Interviewer: The target is the serine-protein kinase RsbW from Thermotogota, with this sequence: MTERLSIEFNAIIDHVRVIRGALRSFLRSKEINATQVFDTELALSEAVVNVIKHTYRFEPTQTVYLTILWEPEERACTFLLEDSGKTVSPEKMLSRDLDDLKDHGLGVYIIKSLMDEVTYSPREDGSGNRLTMKKRFRP

The starting binder is this nanobody: QVQLQESGGGLVQAGGSLRLSCKASGIIVSFILTTWYRQAPGKERELVALISAGGRTNTVDSVKGRFTISRDNVQNTVYLEMNNLKPEDTAVYYCNAIDRDTYAQYWGQGTQVTVSS

Predicted starting complex, target first:
Amino acid sequence: MTERLSIEFNAIIDHVRVIRGALRSFLRSKEINATQVFDTELALSEAVVNVIKHTYRFEPTQTVYLTILWEPEERACTFLLEDSGKTVSPEKMLSRDLDDLKDHGLGVYIIKSLMDEVTYSPREDGSGNRLTMKKRFRP
Amino acid sequence: QVQLQESGGGLVQAGGSLRLSCKASGIIVSFILTTWYRQAPGKERELVALISAGGRTNTVDSVKGRFTISRDNVQNTVYLEMNNLKPEDTAVYYCNAIDRDTYAQYWGQGTQVTVSS
């Protein structure tokens, strides 16, 4: 049975820590080992920071929408990260992290390296963007 | 104290090979994301390859098929094996680590790789 957890939160960087904690607890409850949990946390953290920093420009009244789907048979997690920003091309979205965070080494490249699938699309209602990320966890 | 020490750089002719090492102390390489970066003179630092805590690896397109990143958990060392080197690979190569628990980043001092034609 697919499990669903939905979280919405203000675009405040300190919330990234809270989201990481929630994800860690969720994945550990599925008996996913610590190194895979860390990789998933890192990818999601980078994605959330990208929305707050680049899409919302640190405007704290903006809302970030995160949906976590767990598929037990596939042992896979799907993340739907949505915003209310202007729609941007997938190519432009994927390139901008490197411009701002050269010394950190984090960015869209790291997200794509740690996830099995990464897709950008508009939200269904046209009100913003959706980043879809999927990771499959092997025993 | 966390320390990363790169080694294995040097001067090599085009077509040659080098193996860079990033030896870690104060942090365990299987618990971190390790990334190799390079910076050529007058250019911005660029990502080359990474190995995740879970063991997943990736290299950028410009070096794919020529560079391989690997990890030795017993020696607590991450390697970058560079084959078929070209003059455009000339740069200072840096090791970077991101701590699993704190997300703090650590950088090595860098090792020079010079590829002559």

How does it sit?

Designer: Mostly against helices. Numbering runs sequentially along each chain, not by an antibody scheme. The binder's CDR2 hydrogen-bonds to target D39 through S52 and the backbones of A53 and G54. Binder L47, L50, N58 and V60 gather around target Y109, while binder R56 reaches target L114 and D116. In CDR1, L33 rests against target L42 and I110, and CDR3 covers target R20, F38, L42 and L106. The structures, and every verdict on whether binding rises, falls or holds, are computed rather than measured.

Interviewer: Does the A53P design lose affinity for the target?

Designer: Yes, it is predicted to lose affinity. In CDR2, A53 touches target T35 and F38 and hydrogen-bonds through its backbone to D39. Proline keeps only the F38 contact. It has no backbone NH to donate, which probably explains the loss. The starting design remains the incumbent, the best so far.

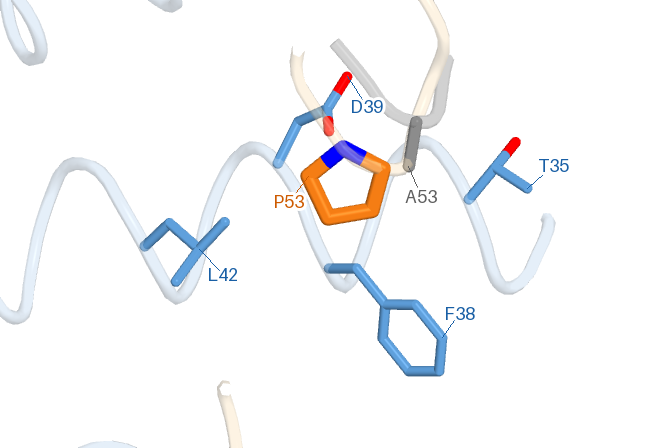
A53P beside target T35, F38, D39 and L42, with the old side chain gray, the new one orange and target residues blue. Here and below, any dashes link polar atoms that lie close in one sampled model; only those that persist from model to model count as bonds in the text.

Interviewer: After L50F and N58R together, does the binder attach better?

Designer: No, it is predicted to attach far less well. In CDR2, L50 lies against target Y109, I110 and S113, and N58 hydrogen-bonds to Y109 and S113. The new design cannot be placed reliably, so its contacts are unknown. Larger side chains may crowd this helix, but neither swap can be blamed alone.

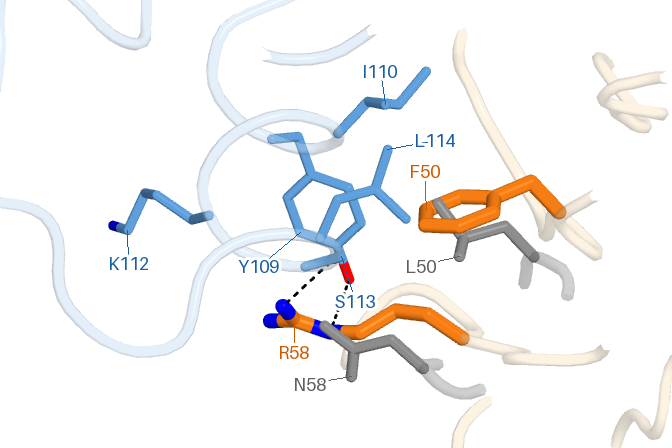
L50F and N58R near target Y109, I110 and S113.

Interviewer: Might R100V be expected to bind more poorly?

Designer: No, predicted binding is similar. In CDR3, R100 leans on target F38, and valine touches both F38 and L42. Elsewhere, small changes go both ways: binder F31 gains contact with target F38 while binder A53 and Y103 lose it. The positive charge seems dispensable, but the swap is not kept.

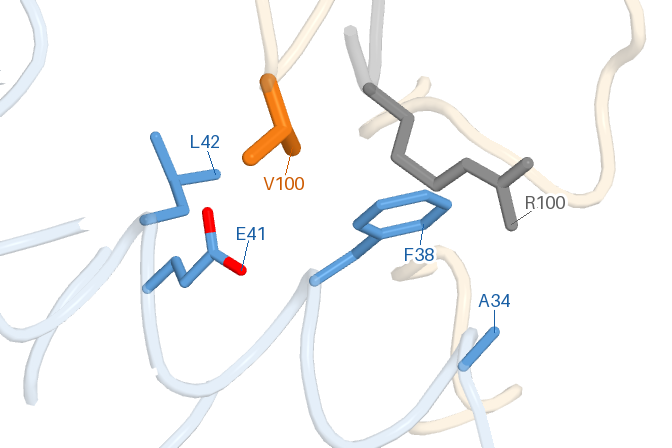
R100V near target F38, E41 and L42.

Interviewer: Is binding preserved with I28T?

Designer: Yes, it is essentially preserved in the prediction. Neither isoleucine nor threonine at this CDR1 position makes a lasting contact with the target, which may be why the added polarity matters little. The incumbent stays.

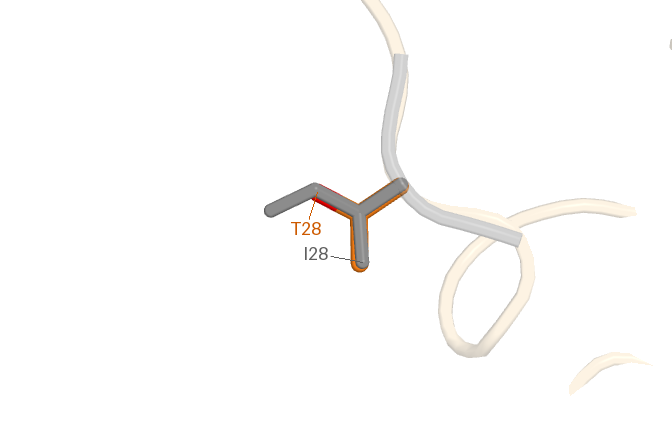
I28T, with no target residue close enough to be drawn.

Interviewer: Where does the design with L50H and S52A land relative to the incumbent?

Designer: Far below it in predicted binding. Histidine puts a polar ring where leucine meets target Y109 and I110, and alanine removes the hydroxyl that bonds to target D39. Either CDR2 swap could be costly, but there is no dependable model of the complex to show what happens.

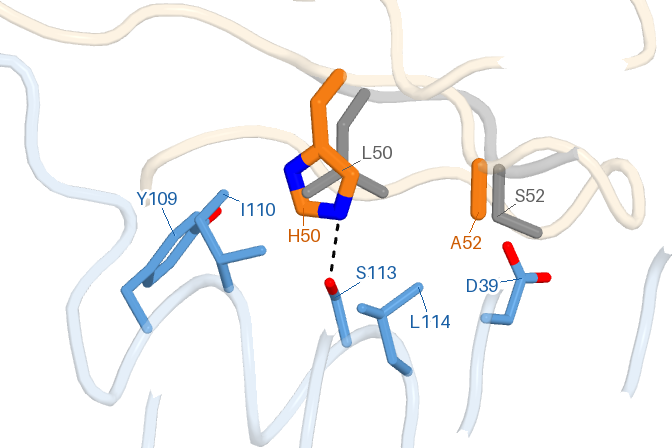
L50H and S52A near target D39, Y109, I110 and S113.

Interviewer: With F31E and G54S, does the binder hold more tightly or more loosely?

Designer: More tightly, by prediction, and this becomes the incumbent. In CDR2, G54 offers only a backbone hydrogen bond to target D39. Serine keeps it, adds a side-chain bond to D39 and touches target T35 and Q36. Position 31, in CDR1, only grazes target F38 before and after. The contacts point toward serine, whose hydroxyl suits a carboxylate, but the two effects are not separated.

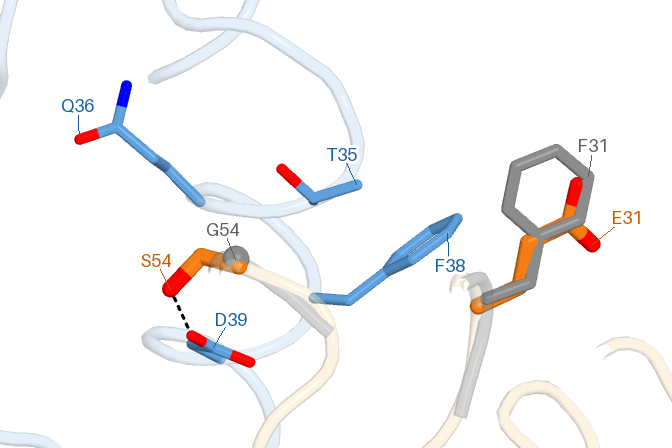
G54S and F31E near target T35, Q36, F38 and D39.

Interviewer: Does adding R56I lose affinity?

Designer: No, it gains predicted affinity and is carried forward. In CDR2, R56 touches target L114, bonds to the backbone of S113 and forms a salt bridge with D116, but it also sits near the target's positive K135. Isoleucine keeps just the L114 contact. Plausibly, hydrophobic packing and relief from charge repulsion outweigh the lost polar bonds.

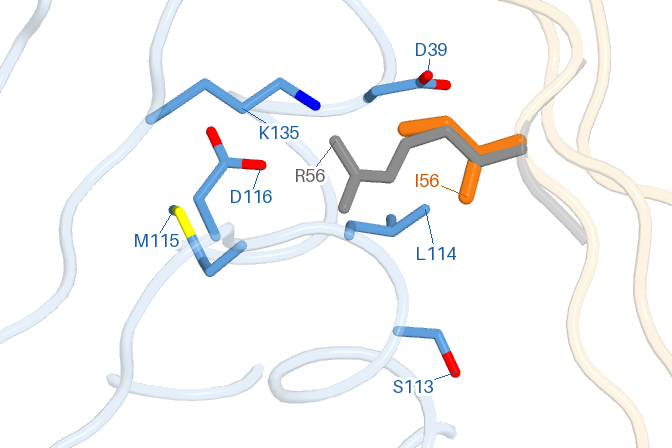
R56I near target S113, L114, D116 and K135.

Interviewer: After S54R, does the binder attach better than before?

Designer: No, it is expected to attach far less well. Arginine retains the backbone bond to target D39 and the contact with Q36. It gives up serine's side-chain bond to D39, its contact with target T35 and its backbone bond to target R138. Binder D101 also loses its bond to target R20. A small hydroxyl seems to fit here better than a long side chain, even one opposite in charge to D39.

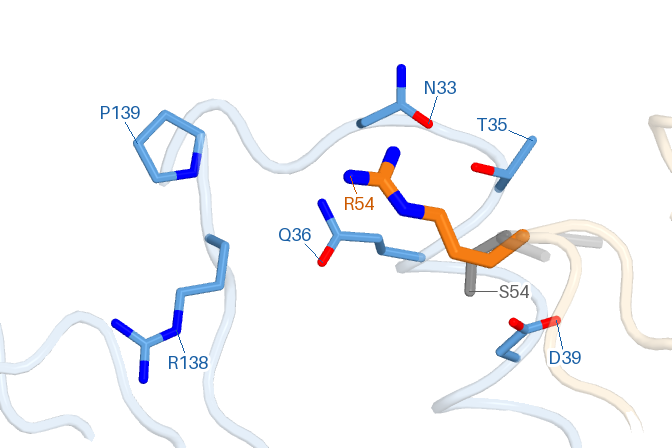
S54R near target T35, Q36, D39 and R138.

Interviewer: Might E31F with S54G be expected to bind more poorly?

Designer: Yes, poorer binding is expected. Both positions return to their starting residues while I56 stays. Phenylalanine touches target T35 where glutamate has no persistent contact, but glycine keeps only the backbone bond to target D39. This supports E31 and S54 as a pair, and the incumbent retains both.

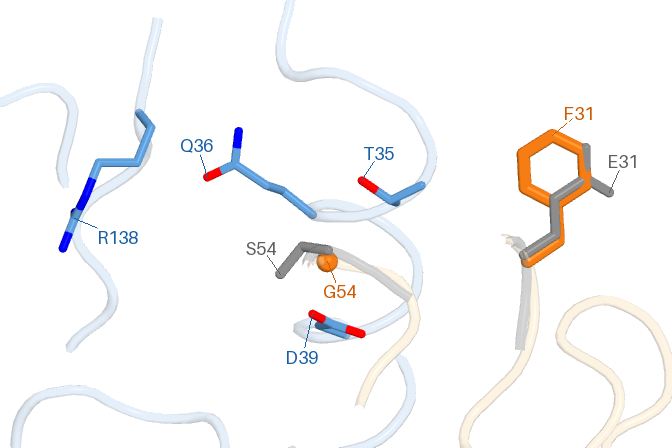
S54G and E31F near target T35, Q36, D39 and R138.

Interviewer: Is binding preserved with I98L?

Designer: Preserved and improved, according to the prediction. In CDR3, I98 only brushes target F38 and L106, whereas leucine settles against target L42. Binder I32 also gains contact with target F38, and binder Y103 bonds to target R20. Moving the side chain's branch point outward may give a better fit to this hydrophobic patch. L98 joins the incumbent.

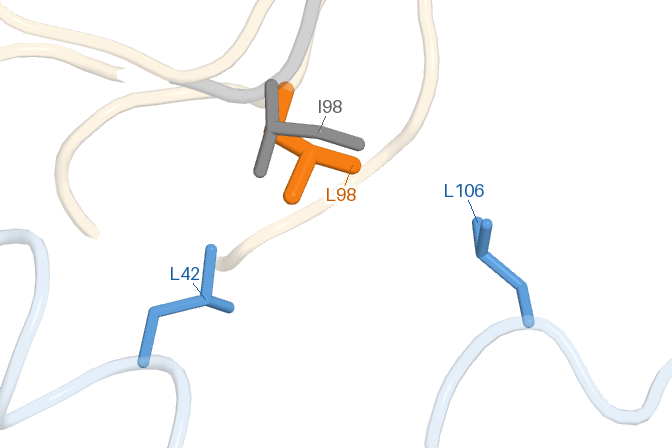
I98L near target L42 and L106.

Interviewer: Where does E31D with I56R land?

Designer: Far below the incumbent in computed binding. Residue 31 skims target F38 either way. Arginine recovers the salt bridge with target D116 and bonds to the backbones of S113 and M115, but again lies near K135. Elsewhere, binder Y37 gains contact with target H104, while binder I32 leaves target F38 and CDR3 loses its hydrogen bonds to target R20. The direction agrees with the earlier preference for isoleucine, though E31D may share the cost.

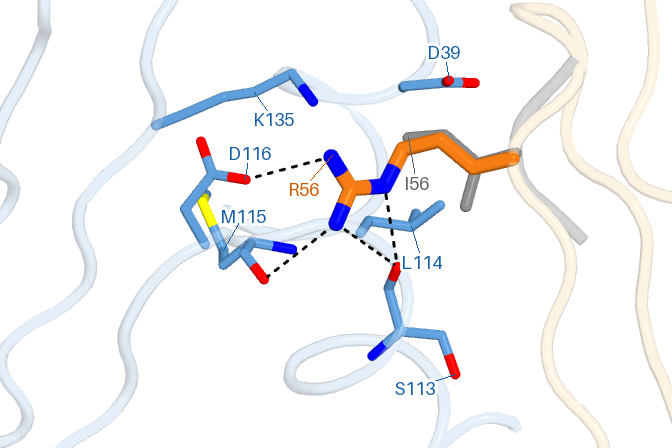
I56R near target S113, L114, M115, D116 and K135.

Interviewer: Does L33E bind more tightly or more loosely than the incumbent?

Designer: Far more loosely, the prediction says. In CDR1, L33 nestles against target L42 and I110, both hydrophobic. No trustworthy bound arrangement emerges with glutamate. A likely reason is the cost of burying a charge against side chains that cannot compensate it.

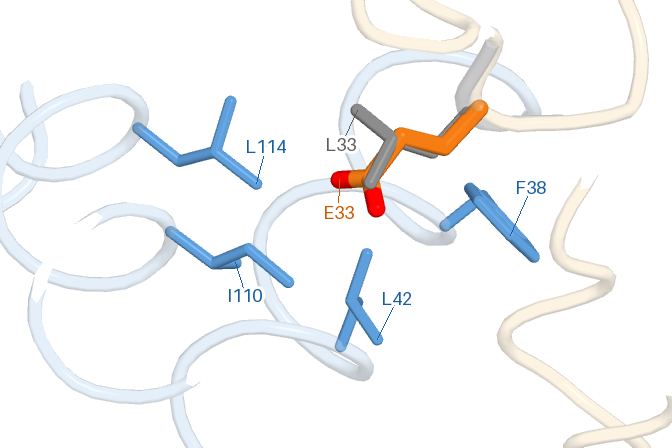
L33E laid onto the earlier design's pose, near target F38, L42, I110 and L114.

Interviewer: Does Y103W lose affinity?

Designer: Yes, predicted affinity falls. In the incumbent's CDR3, Y103 lies against target R20, F38, L42 and S45, and hydrogen-bonds to R20 and the L42 backbone. Tryptophan touches all of those and E41, but makes neither bond. Binder I32, L33 and A53 also lose some packing, although L98 gains target F38. The bigger ring apparently cannot make up for tyrosine's hydrogen bonds, so Y103 stays.

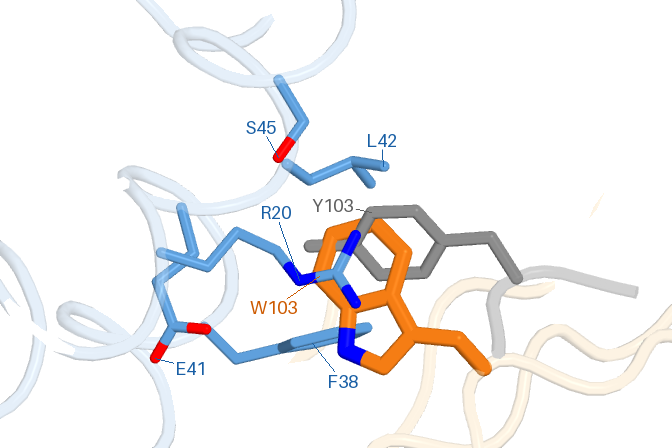
Y103W near target R20, F38, E41, L42 and S45.

Interviewer: After L50V and Y103W together, does the binder attach better?

Designer: No, its modelled attachment is far weaker than the incumbent's. Tryptophan again lacks tyrosine's bonds, and here also loses target F38. L50 reaches target Y109 and S113, while the shorter valine reaches only Y109. The drop is larger than with Y103W alone, which suggests that shortening residue 50 has its own cost.

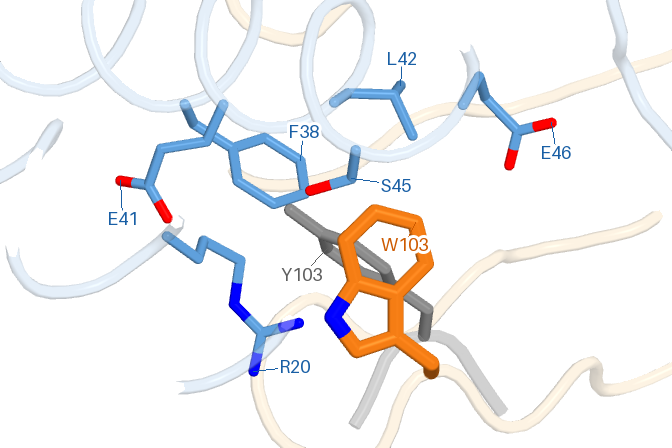
Y103W near target R20, F38, L42, S45 and E46.

Interviewer: Might L50R with S54A be expected to bind more poorly?

Designer: Yes, much poorer binding is expected. Arginine brings length and charge to leucine's place against target Y109, and alanine removes the hydroxyl that bonds to target D39. The binder's placement is too uncertain to read new contacts, and either swap or both could be responsible.

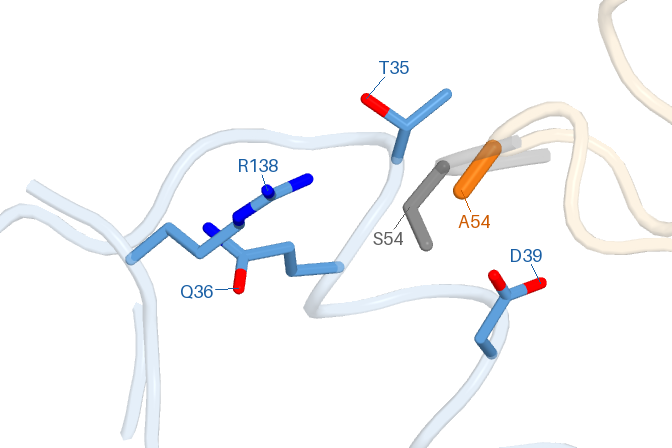
S54A near target T35, Q36, D39 and R138.

Interviewer: Which design is best overall?

Designer: The one carrying F31E, G54S, R56I and I98L. It is predicted to bind far better than the start, with a confidently modelled interface. Its sequence is: QVQLQESGGGLVQAGGSLRLSCKASGIIVSEILTTWYRQAPGKERELVALISASGITNTVDSVKGRFTISRDNVQNTVYLEMNNLKPEDTAVYYCNALDRDTYAQYWGQGTQVTVSS

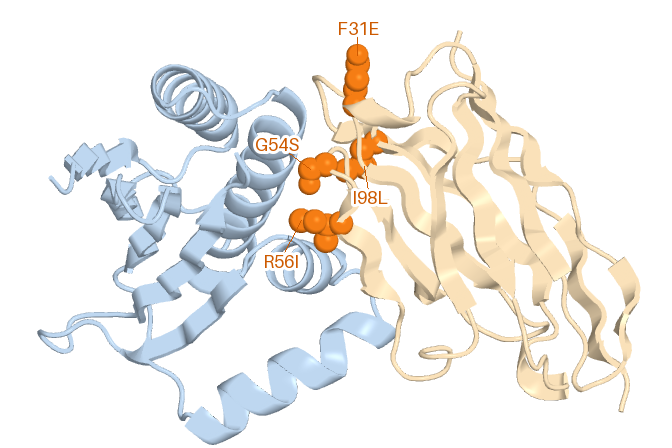
The whole final complex, with the target pale blue, the binder pale orange and side chains that differ from the start as orange spheres.

Interviewer: What does this target want from a binder?

Designer: The predictions favor medium-sized aliphatic side chains against its helices: binder L33 on target L42 and I110, binder L50 on target Y109, binder I56 on target L114, and binder L98 on target L42. They also favor well-placed hydrogen bonds, with binder S52, S54 and the A53 backbone around target D39, and binder Y103 engaging target R20 and the L42 backbone. Binder N58 bonds to target Y109 and S113, though the evidence for it, as for S52 and E31, comes only from paired swaps. Binder positions 28 and 100 tolerate threonine and valine respectively.

On the binder, the predictions argue against a negative charge at 33, proline at 53, arginine at 54 or 56, tryptophan at 103 and, with less certain attribution, replacing L50. Here they favor a side chain that fits over one that offers more bulk or a salt bridge.